Side-chain edits in a minibinder against the transcriptional regulator MraZ

The target was the transcriptional regulator MraZ from Sphingomonadales, possibly a single domain of it. The site consisted mainly of a helix near the C-terminus, the loop leading into it, and a neighbouring stretch from near the N-terminus.

Target sequence: MKRDLFKGFAINAVDAKGRLSIPAGYRSTIETRSAVKEVTLSLRFEPNHIRAYDAYYNDFIYQQIERRFTPEQEAERAAALQREFGFVEPLPYDANGRIVLPAATREAAGIDRLACFLAFADYFEIWDPKALLASDRADPATVFHVRNLLKERGEAI

Starting sequence of the 63-residue minibinder: MPLTRAEFRENFLEFLRELEEADEAGGPSPFPLASEARTMSAEQKEAWFDELWRKHQRLFAAQ

The binder faced this site with its first and third helices, one residue of its second helix, and several loop residues. Each mutant was made from, and compared with, the best design available at that point, called the working design. All structures and all changes in binding were computed, and none was checked by experiment.

1. Predicted binding to the target was severely impaired by E to I at position 18. In the starting design, this glutamate on the first helix formed a salt bridge with target R147. With isoleucine, the binder could not be placed reliably on the target. The lost charge pairing may have contributed, as may the poor fit of a β-branched residue in a helix. The edit was dropped.

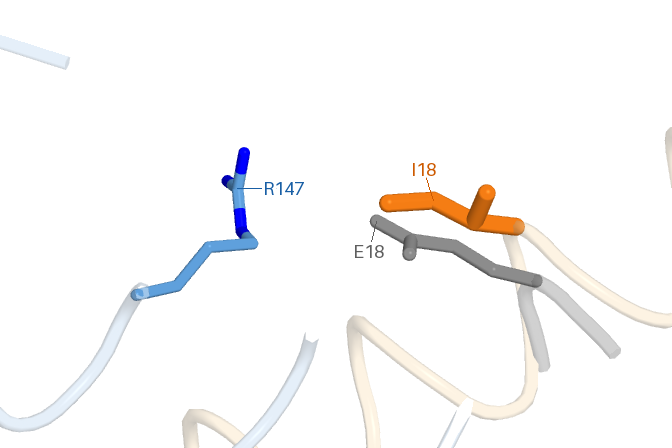
E to I at binder position 18, with the old side chain in gray, the new one in orange and target R147 in blue. Only one of the repeated predictions is pictured each time, with dashes for its possible hydrogen bonds; the text follows the consensus of the predictions, so the two can differ.

2. The binder was edited from H to I at position 56, and the predicted outcome was a steep decline in binding. The histidine, on the third helix, lay against target N148, L149 and E152 and hydrogen-bonded to E152. The mutant gave no dependable model of the complex. Isoleucine has neither a flat ring nor polar side-chain atoms, and this partly polar patch probably favored both. Histidine was retained.

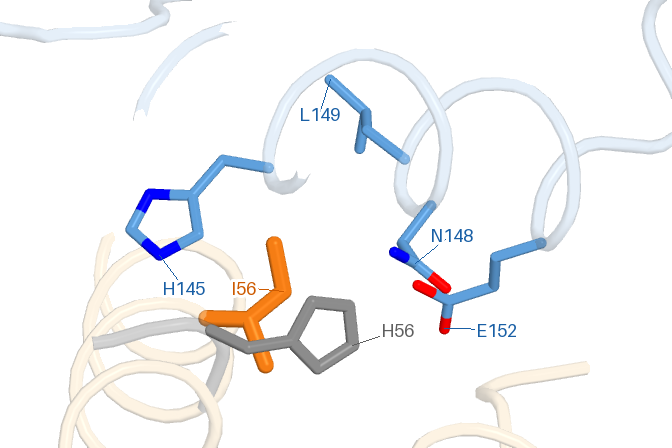
H to I at binder position 56, shown with target H145, N148, L149 and E152.

3. L to V at position 59 seemed to diminish predicted affinity. From the third helix, leucine reached target F9, H145 and L149, whereas the shorter valine only grazed F9. Binder F31 picked up a contact with target V143, but this apparently did not make up for the lost packing. The working design was unchanged.

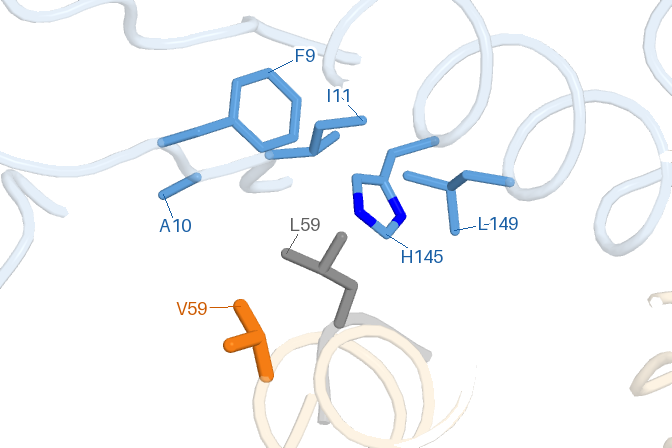
L to V at binder position 59, near target F9, A10, I11, H145 and L149.

4. With H to M at position 56, modelled binding was greatly impaired. Methionine is unbranched and flexible, so in principle it could adapt to the surface of target N148, L149 and E152, yet no credible bound arrangement emerged. Like isoleucine, it could not reproduce the histidine's hydrogen bond to E152, which suggested that hydrophobic bulk alone was insufficient here. The edit was discarded.

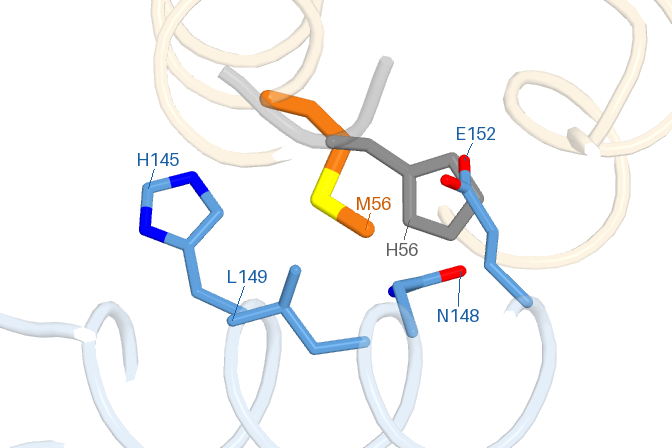
H to M at binder position 56, with target H145, N148, L149 and E152 drawn.

5. The next edit was F to I at position 12, and computed binding fell sharply. This phenylalanine on the first helix rested against target F144, as did binder F8 and F15. The mutant's placement was too uncertain to yield contacts. The smaller, β-branched side chain may have disturbed either this aromatic cluster or the helix carrying it. Phenylalanine stayed.

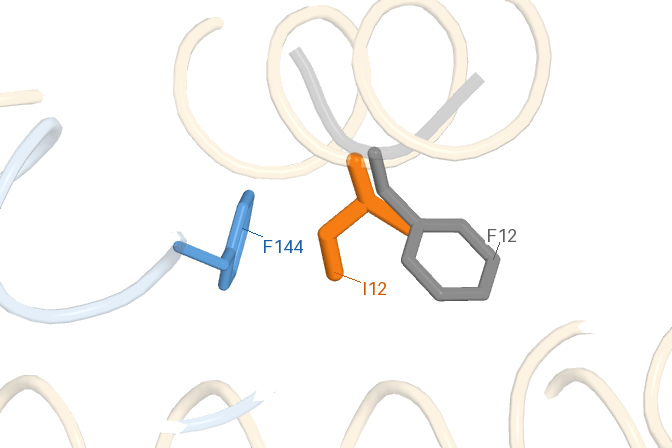
F to I at binder position 12, beside target F144.

6. F to A at position 15 appeared to reduce predicted affinity drastically. The ring, also on the first helix, had covered target P140 and F144 at the start of the target helix. The alanine mutant had no well-defined position on the target, plausibly because a methyl group left much of that nonpolar surface uncovered. It was not carried forward.

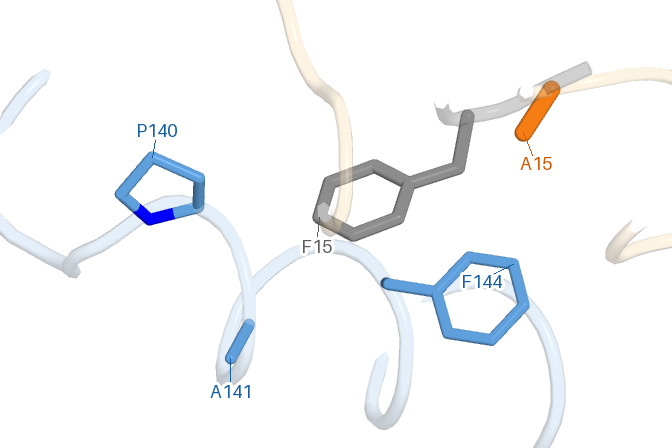
F to A at binder position 15, shown with target P140, A141 and F144.

7. Binding was predicted to be impaired by L to I at position 3. Leucine, in the binder's N-terminal loop, touched target N148 and E152, and its backbone hydrogen-bonded to E152. Isoleucine preserved the interactions with E152 but lost the packing against N148. Because the two residues are isomers, the result pointed to side-chain shape as the important property. Leucine was kept.

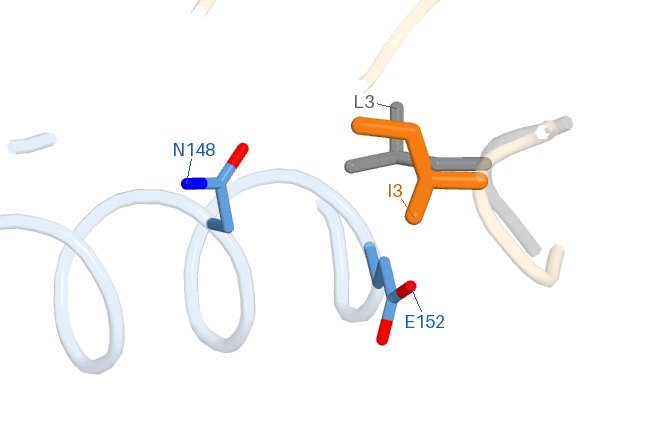
L to I at binder position 3, next to target N148 and E152.

8. The binder was changed from F to I at position 15, with a large decline in expected binding. The original packing against target P140 and F144 gave way to a complex that could not be modelled with confidence. Isoleucine supplies more hydrophobic bulk than alanine, so the similar outcome suggested a need for the reach or flat face of the ring. The edit was set aside.

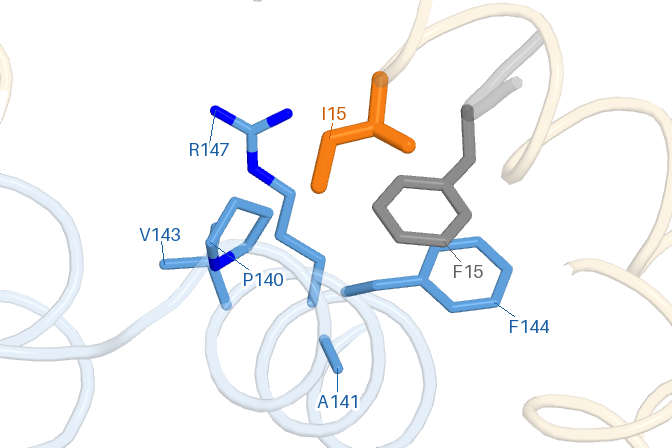
F to I at binder position 15, among target P140, A141, V143, F144 and R147.

9. F to Q at position 8 seemed to weaken modelled affinity greatly. Near the start of the first helix, phenylalanine lay against target F144 and N148. Although glutamine can hydrogen-bond with an asparagine, the mutant showed no reliable binding geometry. A polar amide was probably a poor substitute for a ring beside F144, and the working design remained the starting sequence.

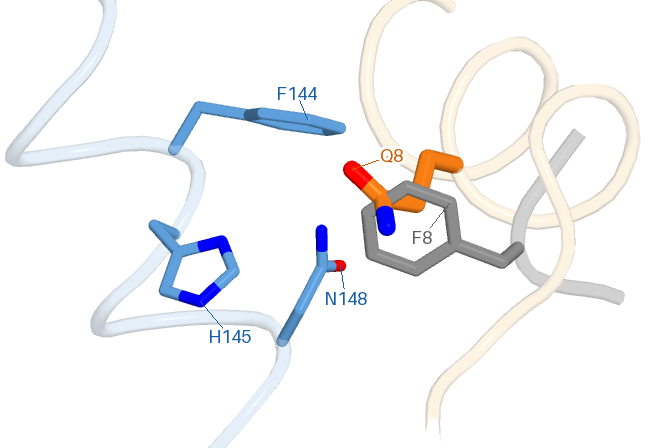
F to Q at binder position 8, with target F144, H145 and N148.

10. Computed binding was heavily impaired by L to F at position 3. Leucine had fitted against target N148 and E152, but with phenylalanine the binder's location became uncertain. The larger, rigid ring may have been hard to accommodate while the loop backbone stayed hydrogen-bonded to E152, although no contacts were available to show this. The edit was not adopted.

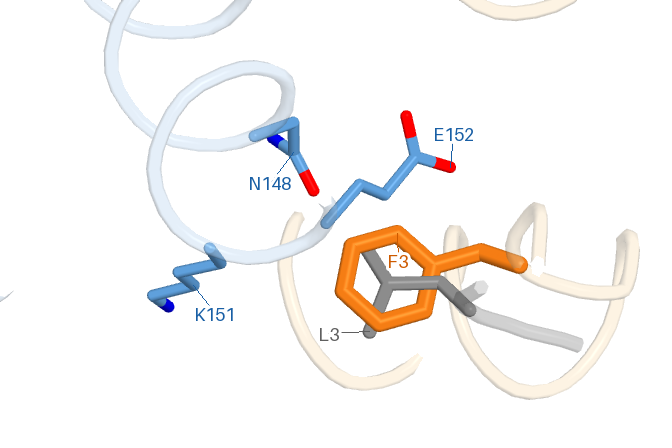
L to F at binder position 3, shown with target N148, K151 and E152.

11. Another mutant carried L to N at position 3, and the predicted result was a large loss of binding. No trustworthy complex was obtained. Asparagine resembles leucine in outline but is polar, and presumably could not replace its nonpolar packing against target N148 and E152. Together, the variants suggested that size, branching and hydrophobicity all mattered here, and leucine remained.

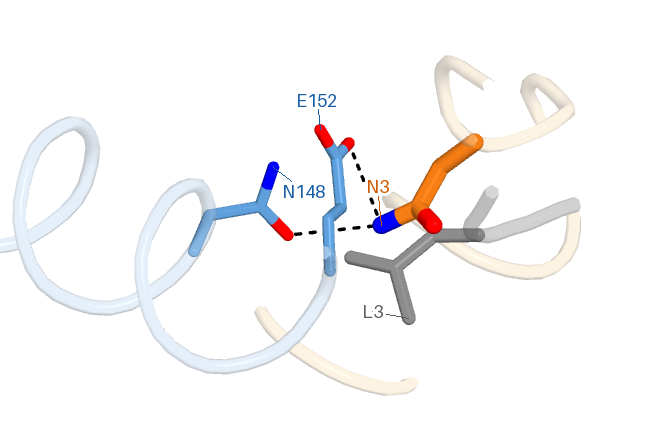
L to N at binder position 3, beside target N148 and E152.

12. M to N at position 1 appeared to leave predicted affinity essentially intact. Before and after the edit, this terminal loop residue formed a hydrogen bond between its own backbone and that of target E152. Such a bond depends little on the side chain, which probably explained the tolerance. With no clear gain, the working design kept methionine.

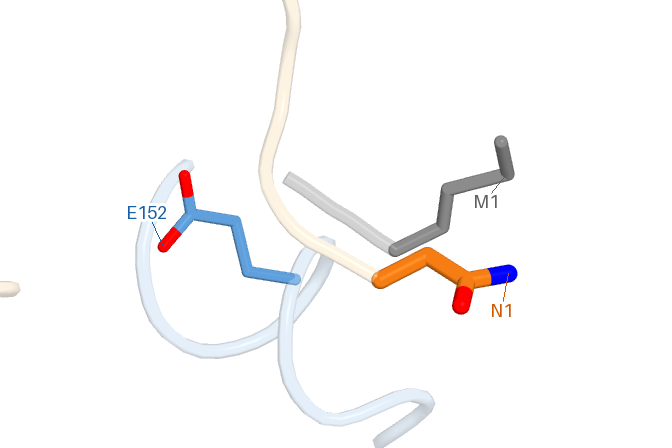
M to N at binder position 1, next to target E152.

13. Under F to D at position 8, expected binding was severely impaired. The edit removed the ring that had contacted target F144 and N148, and the model no longer settled on a convincing complex. Aspartate is short, charged and costly to bury. As with glutamine, the outcome was consistent with a preference for a large nonpolar side chain, and phenylalanine was retained.

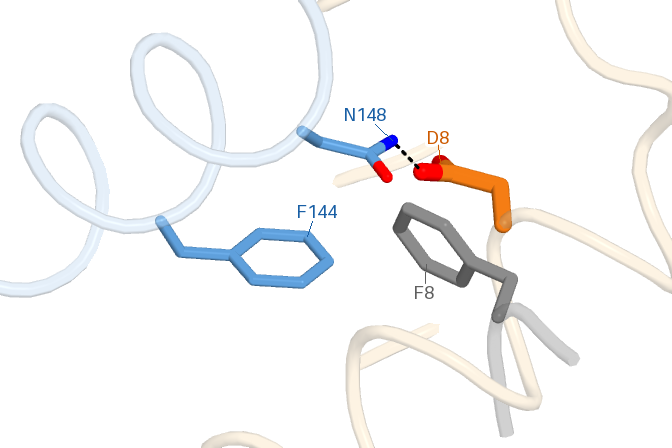
F to D at binder position 8, with target F144 and N148 drawn.

14. The binder was edited from K to Q at position 55, and the predicted outcome was an improvement. Lysine, on the third helix, had lain along target H145 and hydrogen-bonded to the backbone of target F9. Glutamine instead hydrogen-bonded to H145. Elsewhere, binder L52 gained a contact with target A141, while binder L19 lost its contact with target P140. A neutral amide, able to donate or accept a hydrogen bond, may have suited the histidine better than a positive charge. This mutant became the working design.

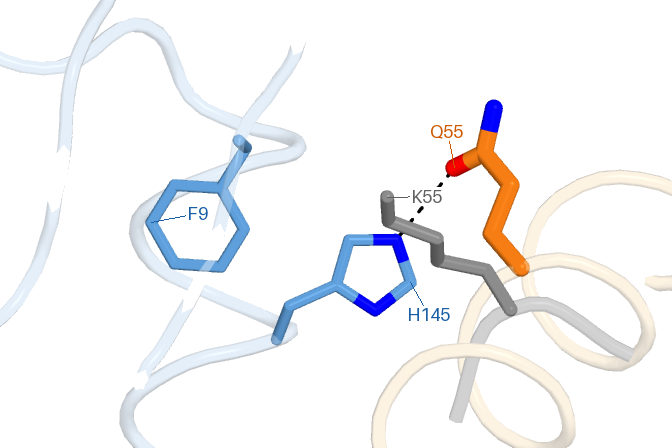
K to Q at binder position 55, shown with target F9 and H145.

15. F to R at position 60 seemed to enhance computed affinity. In the working design, this phenylalanine near the end of the third helix leaned on target E152, a charged partner for a nonpolar ring. Arginine formed a salt bridge with that glutamate, and binder P32 also came into contact with target P140. The complementary charge was the likeliest source of the gain. The edit was carried forward alongside Q55.

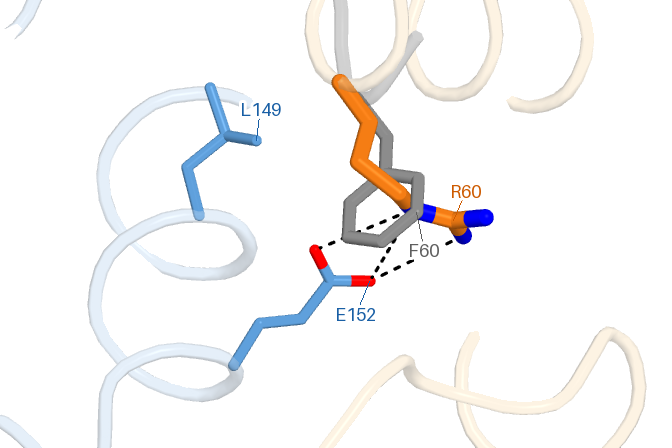
F to R at binder position 60, near target L149 and E152.

16. Modelled binding was impaired by F to E at position 12. Glutamate still touched target F144, while binder F15 gained contacts with target V143 and R147 and binder F31 lost its contact with V143. A carboxylate was probably a poorer neighbour for F144 than another ring. The decline was smaller than with isoleucine, but the two edits were made in different working designs and were not directly comparable. Phenylalanine was kept.

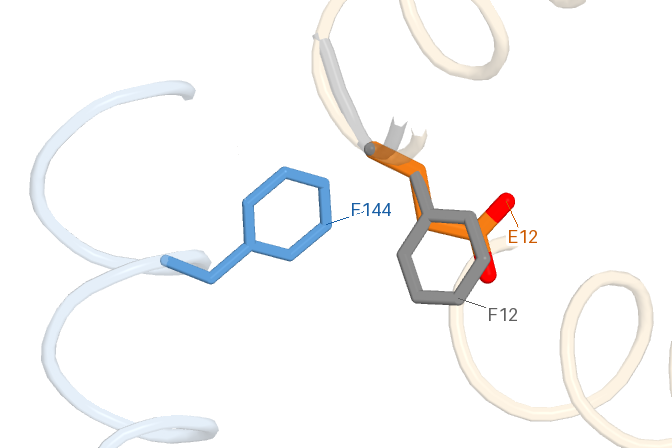
F to E at binder position 12, beside target F144.

17. An edit of L to M at position 52 was made, and predicted binding improved. Both side chains reached from the third helix to target A141, F144 and H145, so the local contacts did not explain the gain. Binder L19 regained target P140, and binder F31 shifted from target V143 to A138 and D139. Binder P32 left P140, and the salt bridge between binder E18 and target R147 was lost. The flexible methionine may have allowed a better overall seating. It joined Q55 and R60 in the working design.

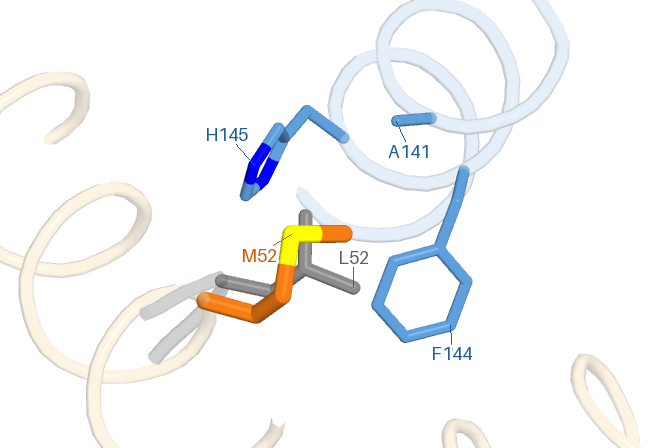
L to M at binder position 52, with target A141, F144 and H145.

18. E to L at position 18 seemed to leave expected affinity about the same. By this stage the glutamate only brushed target R147, and leucine made no persistent contact with the target. The contrast with the earlier isoleucine mutant could reflect the salt bridge having already gone, leucine's greater compatibility with a helix, or both. The edit was not kept.

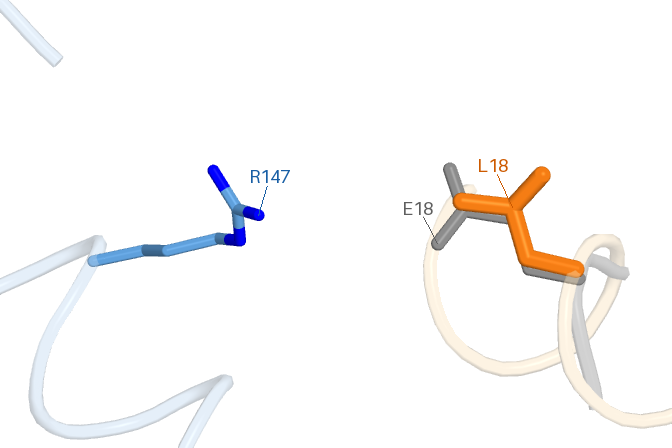
E to L at binder position 18, shown with target R147.

The best design overall was mutant 17, which combined L to M at position 52, K to Q at position 55 and F to R at position 60, all on the third helix. It was predicted to bind far better than the starting design, and its interface was modelled with confidence.

Final sequence: MPLTRAEFRENFLEFLRELEEADEAGGPSPFPLASEARTMSAEQKEAWFDEMWRQHQRLRAAQ

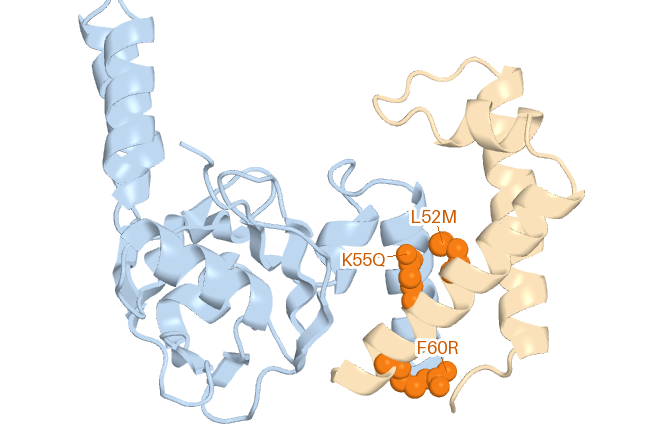
The whole final complex, with the target in pale blue, the binder in pale orange and the side chains that differ from the start as orange spheres.

Taken together, the predictions favored a binder that covered the nonpolar surface around target P140 and F144 with aromatic rings, supplied by binder F8, F12 and F15. Binder L19, F31 and L33 extended the cover over P140, although they were not varied. Methionine was preferred to leucine at position 52, against target A141, F144 and H145. Leucine was the preferred residue at position 59, where it spanned target F9, H145 and L149, and at position 3, against target N148 and E152.

On the polar part of the site, the predictions favored matched partners: glutamine at position 55 to hydrogen-bond with target H145, histidine at position 56 to pack and hydrogen-bond with target E152, and arginine at position 60 to pair with that same glutamate. Position 1 tolerated asparagine, and position 18 tolerated leucine in a design that no longer used its salt bridge. The models disfavored replacing the first-helix rings with smaller or polar side chains, making position 56 aliphatic, shortening position 59, altering the shape or polarity of position 3, and placing isoleucine at position 18 while the glutamate there was paired with target R147.